# Mutations in a minibinder against a MarR-type protein

The target was an HTH marR-type domain-containing protein from Microbacteriaceae.

Target sequence: MPDTSLATDLRVAVARLSRTLRAQKVDASMTDGQFSALARLHREGAMTLAELSRQDGVTPPSMTKSIAVLVDRGLVSKVDHGDDRRKVLLAATPAGATFVEETRRRRDDWLSPRLTTLTATERRTLAEATEIMRRLAQQ

Starting minibinder sequence: SGRPLTRRQRRLLRAFIRFLRSYARNYGPRDQRAVDDLERFARNPDVTIEQLREHFRARAGPGPARLFDSFLDWLREQ

In silico complex, binder last:
């Protein structure tokens, strides 16, 4: 099949780059699952544990454990929404939002100098590929 | 402003400082020492949020300082 080579090459390249980025800025204080949950709350806003579990693709017990750590650290808070019905929403705190942003900044600081070695054409091609990769990841 | 922390706020602060120590490992000895100093300074039962903020800002680099500032803003409302 004509696309078998591309699928293999893309999978390997993405895996290798992702591993390298994680190695540069791994935060020993937080697991990937904890960071994923926090980042989602920061990006998408407050939601219930059930919603968060579903969107991150983890079981409710696993998400409960991750959220407990984040709440204990002041990175996530539980908010009560409504008068007659108590619905517990999880939200990133200001510290949680700052932590996500600083972690992303540290990772970008590793990557940015490496991007300066690219030609303008290469940077445009990579930007377009990034959009395509975003679409592929959302399926 | 000049009020000491409540018991709840102190509990949250201690937990956050433990996390902040782990976070400071992403930086260097300066920030690690700043967290050690903050932990000792925070043992003062009369310490205020603004004293904590000024103490850490004077010692830490901008990344850890921004994180702690964000936490203190939230802590004030707890």
């Amino acid at each position: 099949m004509p696309d078998t080579s591309l699928a293999t090459d893309l999978r390997v390249a993405v895996a290798r780059l992702s591993r390298t980025l994680r190695a540069q800025k791994v935060d020993a204080s937080m697991t990937d699952g904890q960071f994923s949950a926090l980042a989602r709350l920061h990006r998408e806003g407050a939601m219930t544990l059930a919603e968060l579990s579903r969107q991150d693709g983890v079981t409710p017990p696993s998400m409960t454990k991750s959220i407990a750590v984040l709440v204990d650290r002041g990175l996530v808070s539980k908010v009560d929404h409504g008068d007659d019905r108590r619905k517990v929403l999880l939200a990133a705190t200001p510290a949680g939002a700052t932590f996500v942003e600083e972690t992303r900044r540290r990772r970008d600081d590793w990557l940015s100098p490496r991007l300066t070695t690219l030609t303008a054409t290469e940077r445009r091609t990579l930007a377009e590929a990034t959009e395509i990769m975003r679409r592929l990841a959302q399926q | 402003s000049g009020r000491p922390l409540t018991r709840r706020q102190r509990r949250l602060l201690r937990a956050f400082i433990r996390f902040l120590r782990s976070y400071a490992r992403n930086y260097g000895p300066r920030d690690q020492r700043a967290v050690d100093d903050l932990e000792r300074f925070a043992r003062n039962p009369d310490v205020t949020i603004e004293q904590l903020r000024e103490h850490f800002r004077a010692r830490a680099g901008p990344g850890p300082a921004r994180l702690f500032d964000s936490f203190l803003d939230w802590l004030r409302e707890q």

All structures and binding outcomes described here were computed rather than measured.

Design 1. The binder mutation L67S was predicted to be strongly affinity-reducing compared with the starting sequence, which was the first template. Leu67, in helix 4, had rested against Ala95, Thr98 and Phe99 of a target helix. With serine there, the binder could not be placed reliably on the target. The small polar side chain probably left this largely nonpolar patch uncovered.

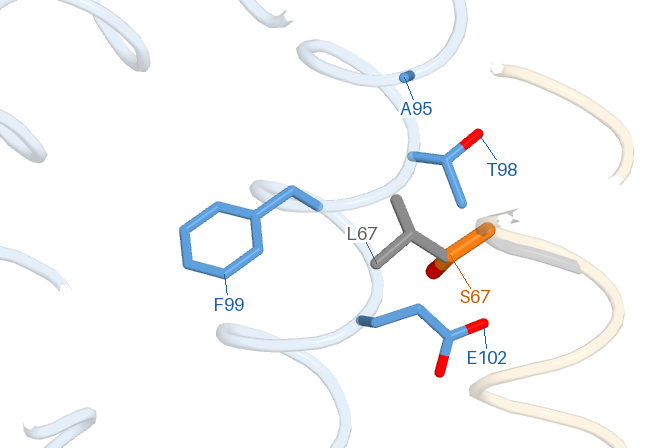
L67S laid onto the template's pose beside target Ala95, Thr98, Phe99 and Glu102, with the old side chain gray, the new one orange and target residues blue. In every panel, a dashed line is a polar contact in that particular model; some don't hold up in repeat predictions, and the text doesn't count them.

Design 2. Relative to the template, N26K made the predicted interaction weaker. Asn26, in binder helix 1, had lain against target Arg106, and the lysine variant had no dependable binding position. A longer, positively charged side chain may have suited that spot less well than a compact neutral amide.

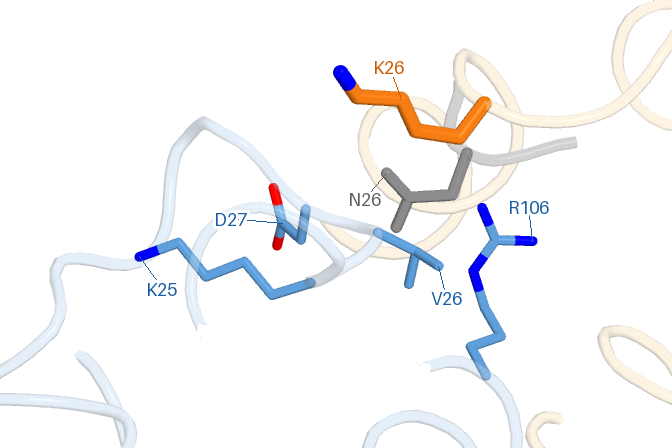
N26K with target Lys25, Val26, Asp27 and Arg106.

Design 3. In the modelled complex, the S22H variant bound about as favorably as the template. Ser22, in binder helix 1, had only grazed target Ala28 and Ser29, while histidine made fuller contact with Ser29. Leaning on a small polar loop residue apparently added little, and serine was kept.

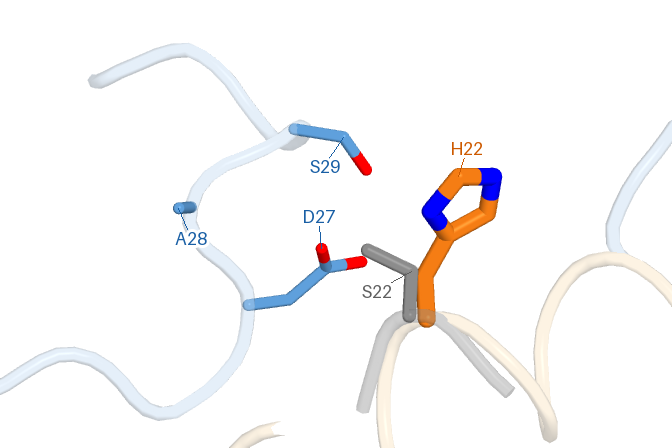
S22H with target Asp27, Ala28 and Ser29.

Design 4. Variant F19R showed a predicted loss in affinity. Phe19, in binder helix 1, had nestled against target Arg73, Leu75 and Phe99, whereas the arginine variant's placement was uncertain. The likely cost was trading a hydrophobic ring for a positive charge beside two nonpolar side chains and another arginine.

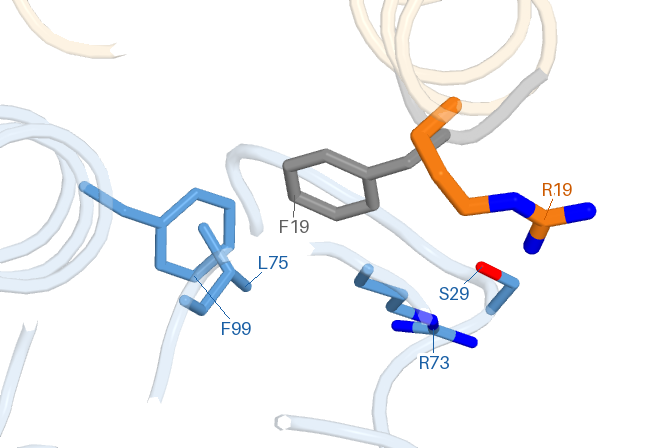
F19R with target Ser29, Arg73, Leu75 and Phe99.

Design 5. With Y23V, predicted binding went up. Tyr23, in binder helix 1, had contacted target Phe99. Valine instead met Val26 in a target loop, and binder Ser22 gained a hydrogen bond to target Asp27. The smaller nonpolar side chain may have let that loop settle closer to the helix. Y23V was carried forward in the template.

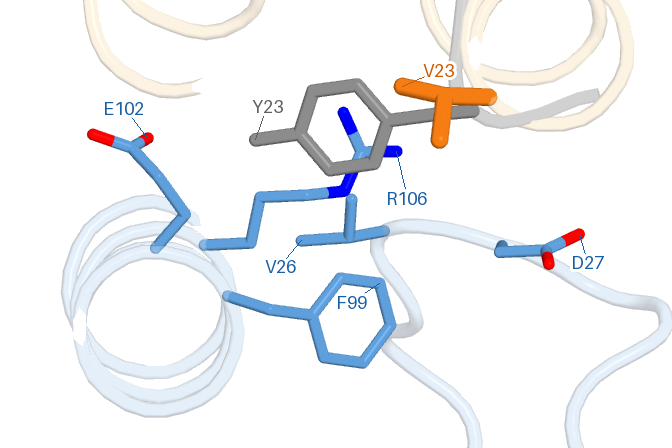
Y23V with target Val26, Asp27, Phe99, Glu102 and Arg106.

Design 6. The prediction classed N26D as affinity-reducing. In the updated template, binder Asn26 hydrogen-bonded to the backbone of target Lys25 and touched Val26. Aspartate exchanged both contacts for a hydrogen bond to the backbone of target Ala28. Although similar in size, aspartate is charged and lacks the amide's hydrogen-bond donor, which may explain a poorer match to this loop.

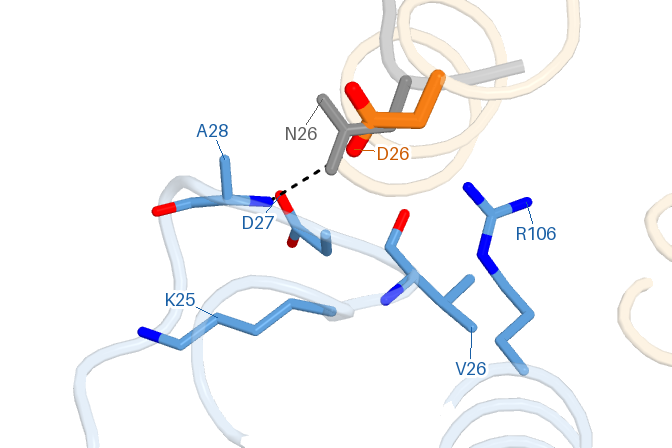
N26D with target Lys25, Val26, Asp27, Ala28 and Arg106.

Design 7. Compared with the template, F16Y weakened the computed interaction. Phe16, in binder helix 1, had sat against target Ala95, and tyrosine kept that contact while also reaching target Arg73. The contacts alone did not explain the loss, though the added hydroxyl may have been hard to accommodate without a hydrogen-bond partner.

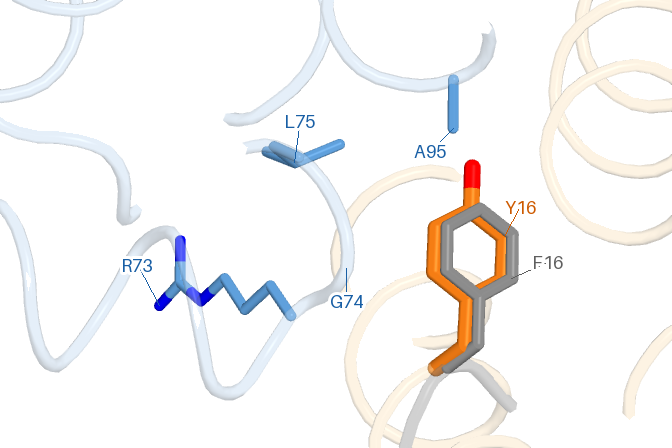
F16Y with target Arg73, Gly74, Leu75 and Ala95.

Design 8. In the modelled complex, the A15R variant bound far more favorably than the template. Ala15, in binder helix 1, had scarcely reached Asp72 on a target helix. Arginine formed a salt bridge with it, so the gain most likely came from a side chain long enough to deliver the opposite charge. The template became A15R/Y23V.

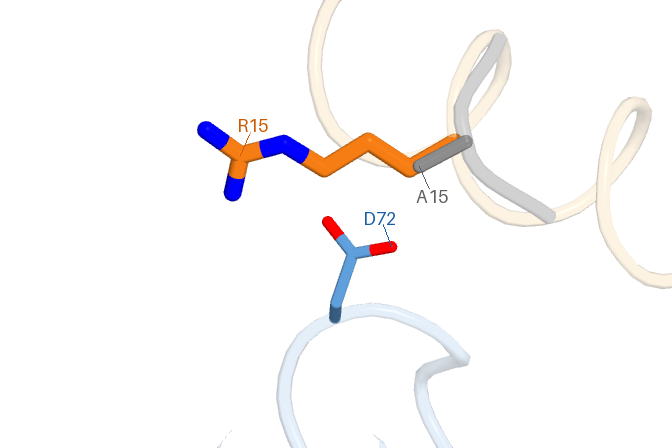
A15R with target Asp72.

Design 9. Variant W74Y showed essentially no change in predicted affinity. Trp74, in binder helix 4, had covered target Thr93 and Pro94. Tyrosine retained both and added Ser77 on a target strand. Either aromatic ring seemed adequate for this surface, and the template kept tryptophan.

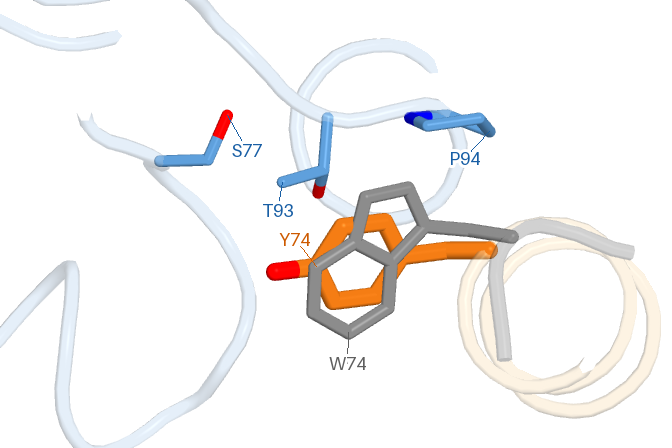
W74Y with target Ser77, Thr93 and Pro94.

Design 10. With R3P, predicted binding stayed about where it was. Position 3 lay in a loop near the binder's N-terminus, where neither arginine nor proline made lasting contact with the target. That probably explained why the change in charge and flexibility mattered little. The mutation was not retained.

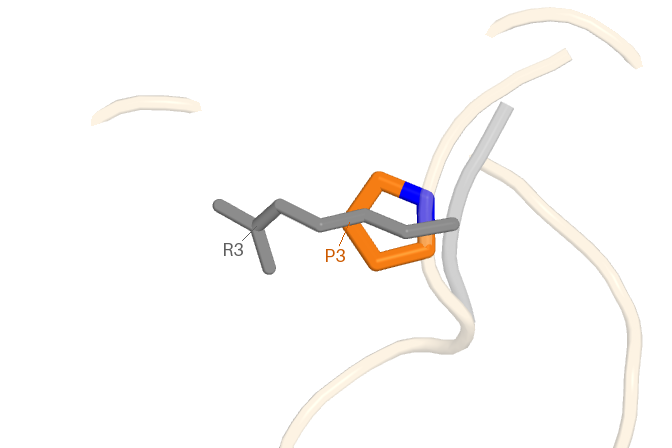
R3P, with no target residue near enough to be drawn.

Design 11. S22Y was predicted to be affinity-reducing. Binder Ser22 had been hydrogen-bonded to target Asp27, while tyrosine only brushed Asp27 and Ser29. New hydrogen bonds appeared from binder Asn26 to the target's Val26 backbone and from binder Tyr27 to target Glu102, but apparently did not make up for the lost one. Histidine had been tolerated here before the Asp27 bond existed.

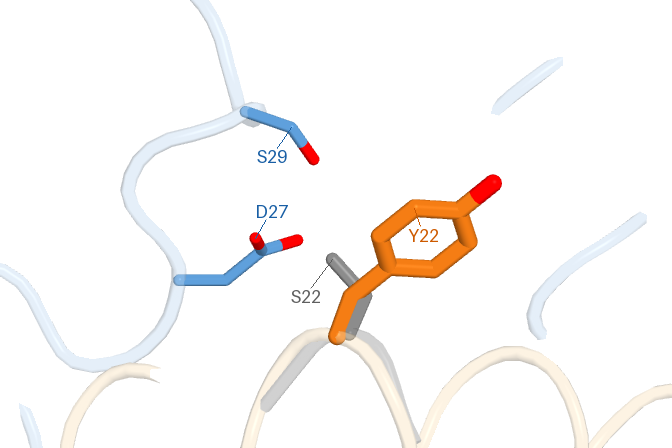
S22Y with target Asp27 and Ser29.

Design 12. Relative to the template, F16W made the predicted interaction much weaker. Tryptophan lay against target Arg73 and hydrogen-bonded to its backbone, but gave up the contact between binder Phe16 and target Ala95. Together with F16Y, this suggested a space that fitted phenylalanine and poorly accommodated larger side chains, even one that added a hydrogen bond.

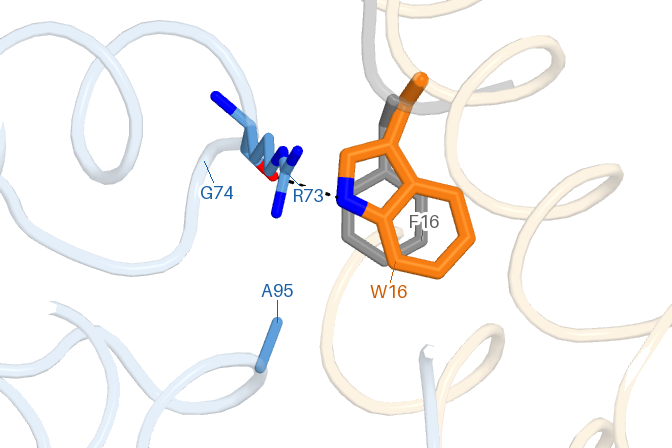
F16W with target Arg73, Gly74 and Ala95.

Design 13. As modelled, the N26Y variant bound far less favorably than the template. Binder Asn26 had touched target Val26, hydrogen-bonded to the Lys25 backbone and, through its own backbone, bonded to target Arg106. No trustworthy arrangement of the complex emerged with tyrosine. Since lysine and aspartate had also fared worse, the site appeared to prefer a small, uncharged polar group.

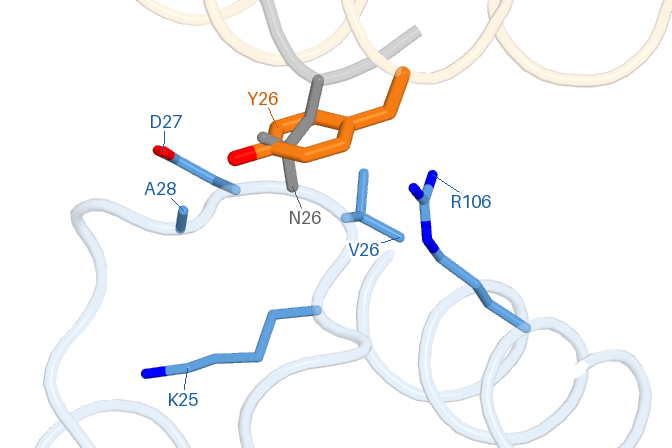
N26Y with target Lys25, Val26, Asp27, Ala28 and Arg106.

Design 14. Variant F19V gave a computed loss in affinity. Binder Phe19 had spanned target Asp27, Arg73, Leu75 and Phe99, of which valine reached only Arg73. In helix 4, binder Ser70 also lost its contact with target Ala95, as did binder Trp74 with target Thr93. Hydrophobicity alone seemed insufficient without the reach of the ring.

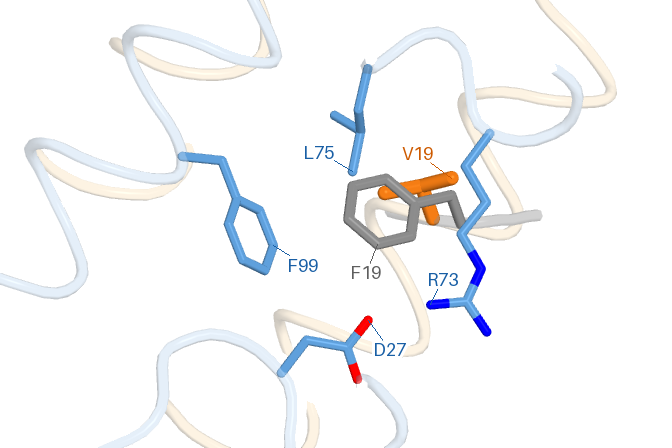
F19V with target Asp27, Arg73, Leu75 and Phe99.

Design 15. With G63F, predicted binding rose. Gly63, in binder helix 4, had made only marginal contact with target Glu102. Phenylalanine lay across target Val26, Thr98 and Glu102, plausibly filling a gap between the target's loop and helix. Elsewhere, binder Val23 gained contact with target Asp27, and binder Asn26 bonded to the target's Val26 backbone while losing its backbone bond to target Arg106. Binder Tyr27 switched from resting against Arg106 to hydrogen-bonding with it, and binder Leu67 lost touch with target Phe99. G63F joined the template.

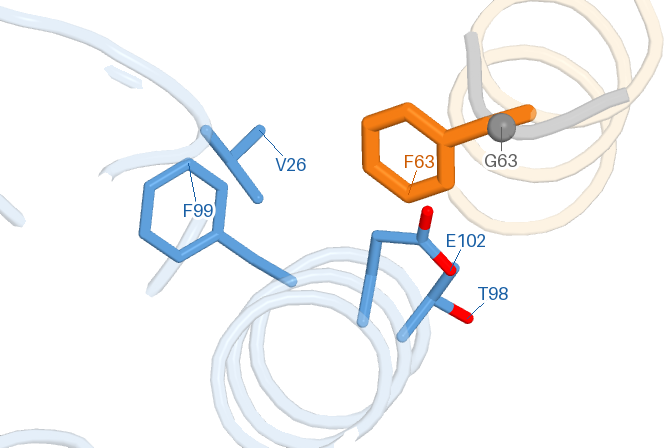
G63F with target Val26, Thr98, Phe99 and Glu102.

Design 16. The prediction classed L67I as affinity-neutral. Isoleucine kept binder Leu67's contacts with target Ala95 and Thr98 and regained Phe99. Binder Tyr27 again rested against target Arg106, while binder Val23 lost contact with target Asp27. Set beside L67S, this suggested that nonpolar bulk mattered more than its branching. Leucine stayed.

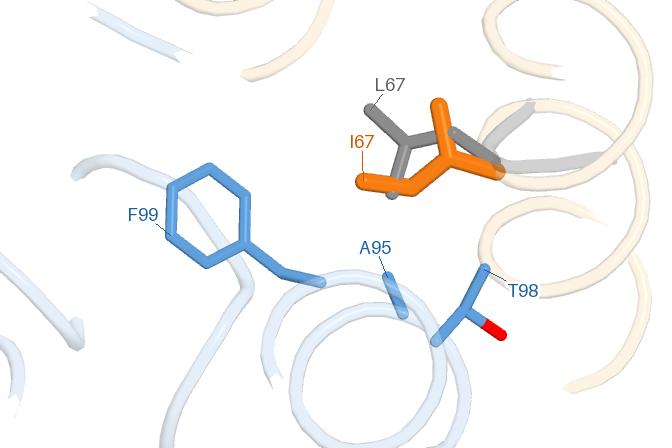
L67I with target Ala95, Thr98 and Phe99.

Design 17. Compared with the template, F19Y weakened the predicted interaction. Tyrosine kept binder Phe19's contacts with target Asp27, Arg73 and Leu75 and added a hydrogen bond to Asp27, but lost Phe99. The hydrogen bonds from binder Ser22 to Asp27 and from binder Asn26 to the target's Lys25 backbone also disappeared. The hydroxyl may have competed for Asp27 and drawn the ring away from its nonpolar seat.

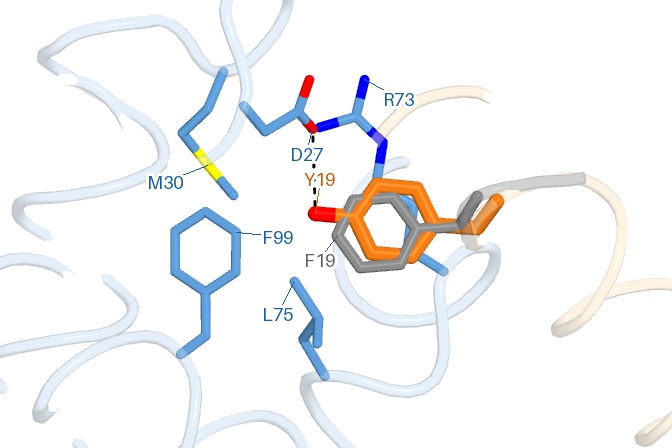
F19Y with target Asp27, Met30, Arg73, Leu75 and Phe99.

The best design overall was A15R/Y23V/G63F. It was predicted to bind far better than the starting sequence, and its interface was modelled with confidence.

Final sequence: SGRPLTRRQRRLLRRFIRFLRSVARNYGPRDQRAVDDLERFARNPDVTIEQLREHFRARAGPFPARLFDSFLDWLREQ

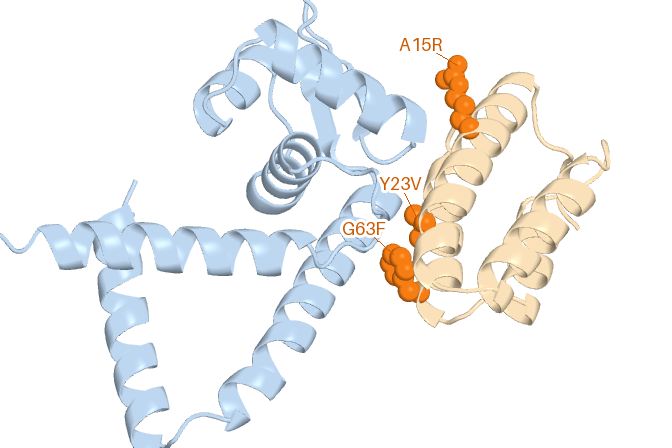
The whole final complex, with the target pale blue, the binder pale orange and the side chains changed by A15R/Y23V/G63F as orange spheres.

The predictions favored a hydrophobic center shared between binder helices 1 and 4. Phenylalanine was the best residue tried at position 16, against target Ala95, and at position 19, against target Asp27, Arg73, Leu75 and Phe99. It also improved on glycine at position 63, between target Val26, Thr98 and Glu102. Position 67 accepted leucine or isoleucine, and position 74 tryptophan or tyrosine. At position 23, beside the target loop, compact valine was preferred to tyrosine.

Around that center, the predictions favored well-matched polar groups on the binder: Arg15 for a salt bridge with target Asp72, Ser22 for a hydrogen bond with target Asp27, and Asn26 for the backbone of target Lys25 and Val26. The final model also paired binder Tyr27, Arg66 and Ser70 with target Arg106, Glu102 and Thr98, respectively, though no mutation tested those positions.

The predictions argued against larger rings at binder position 16, a charged, smaller or hydroxyl-bearing side chain at 19, tyrosine at 22, charge or bulk at 26, and a small polar residue at 67. An added hydrogen bond was no assurance of better predicted binding when it displaced existing contacts.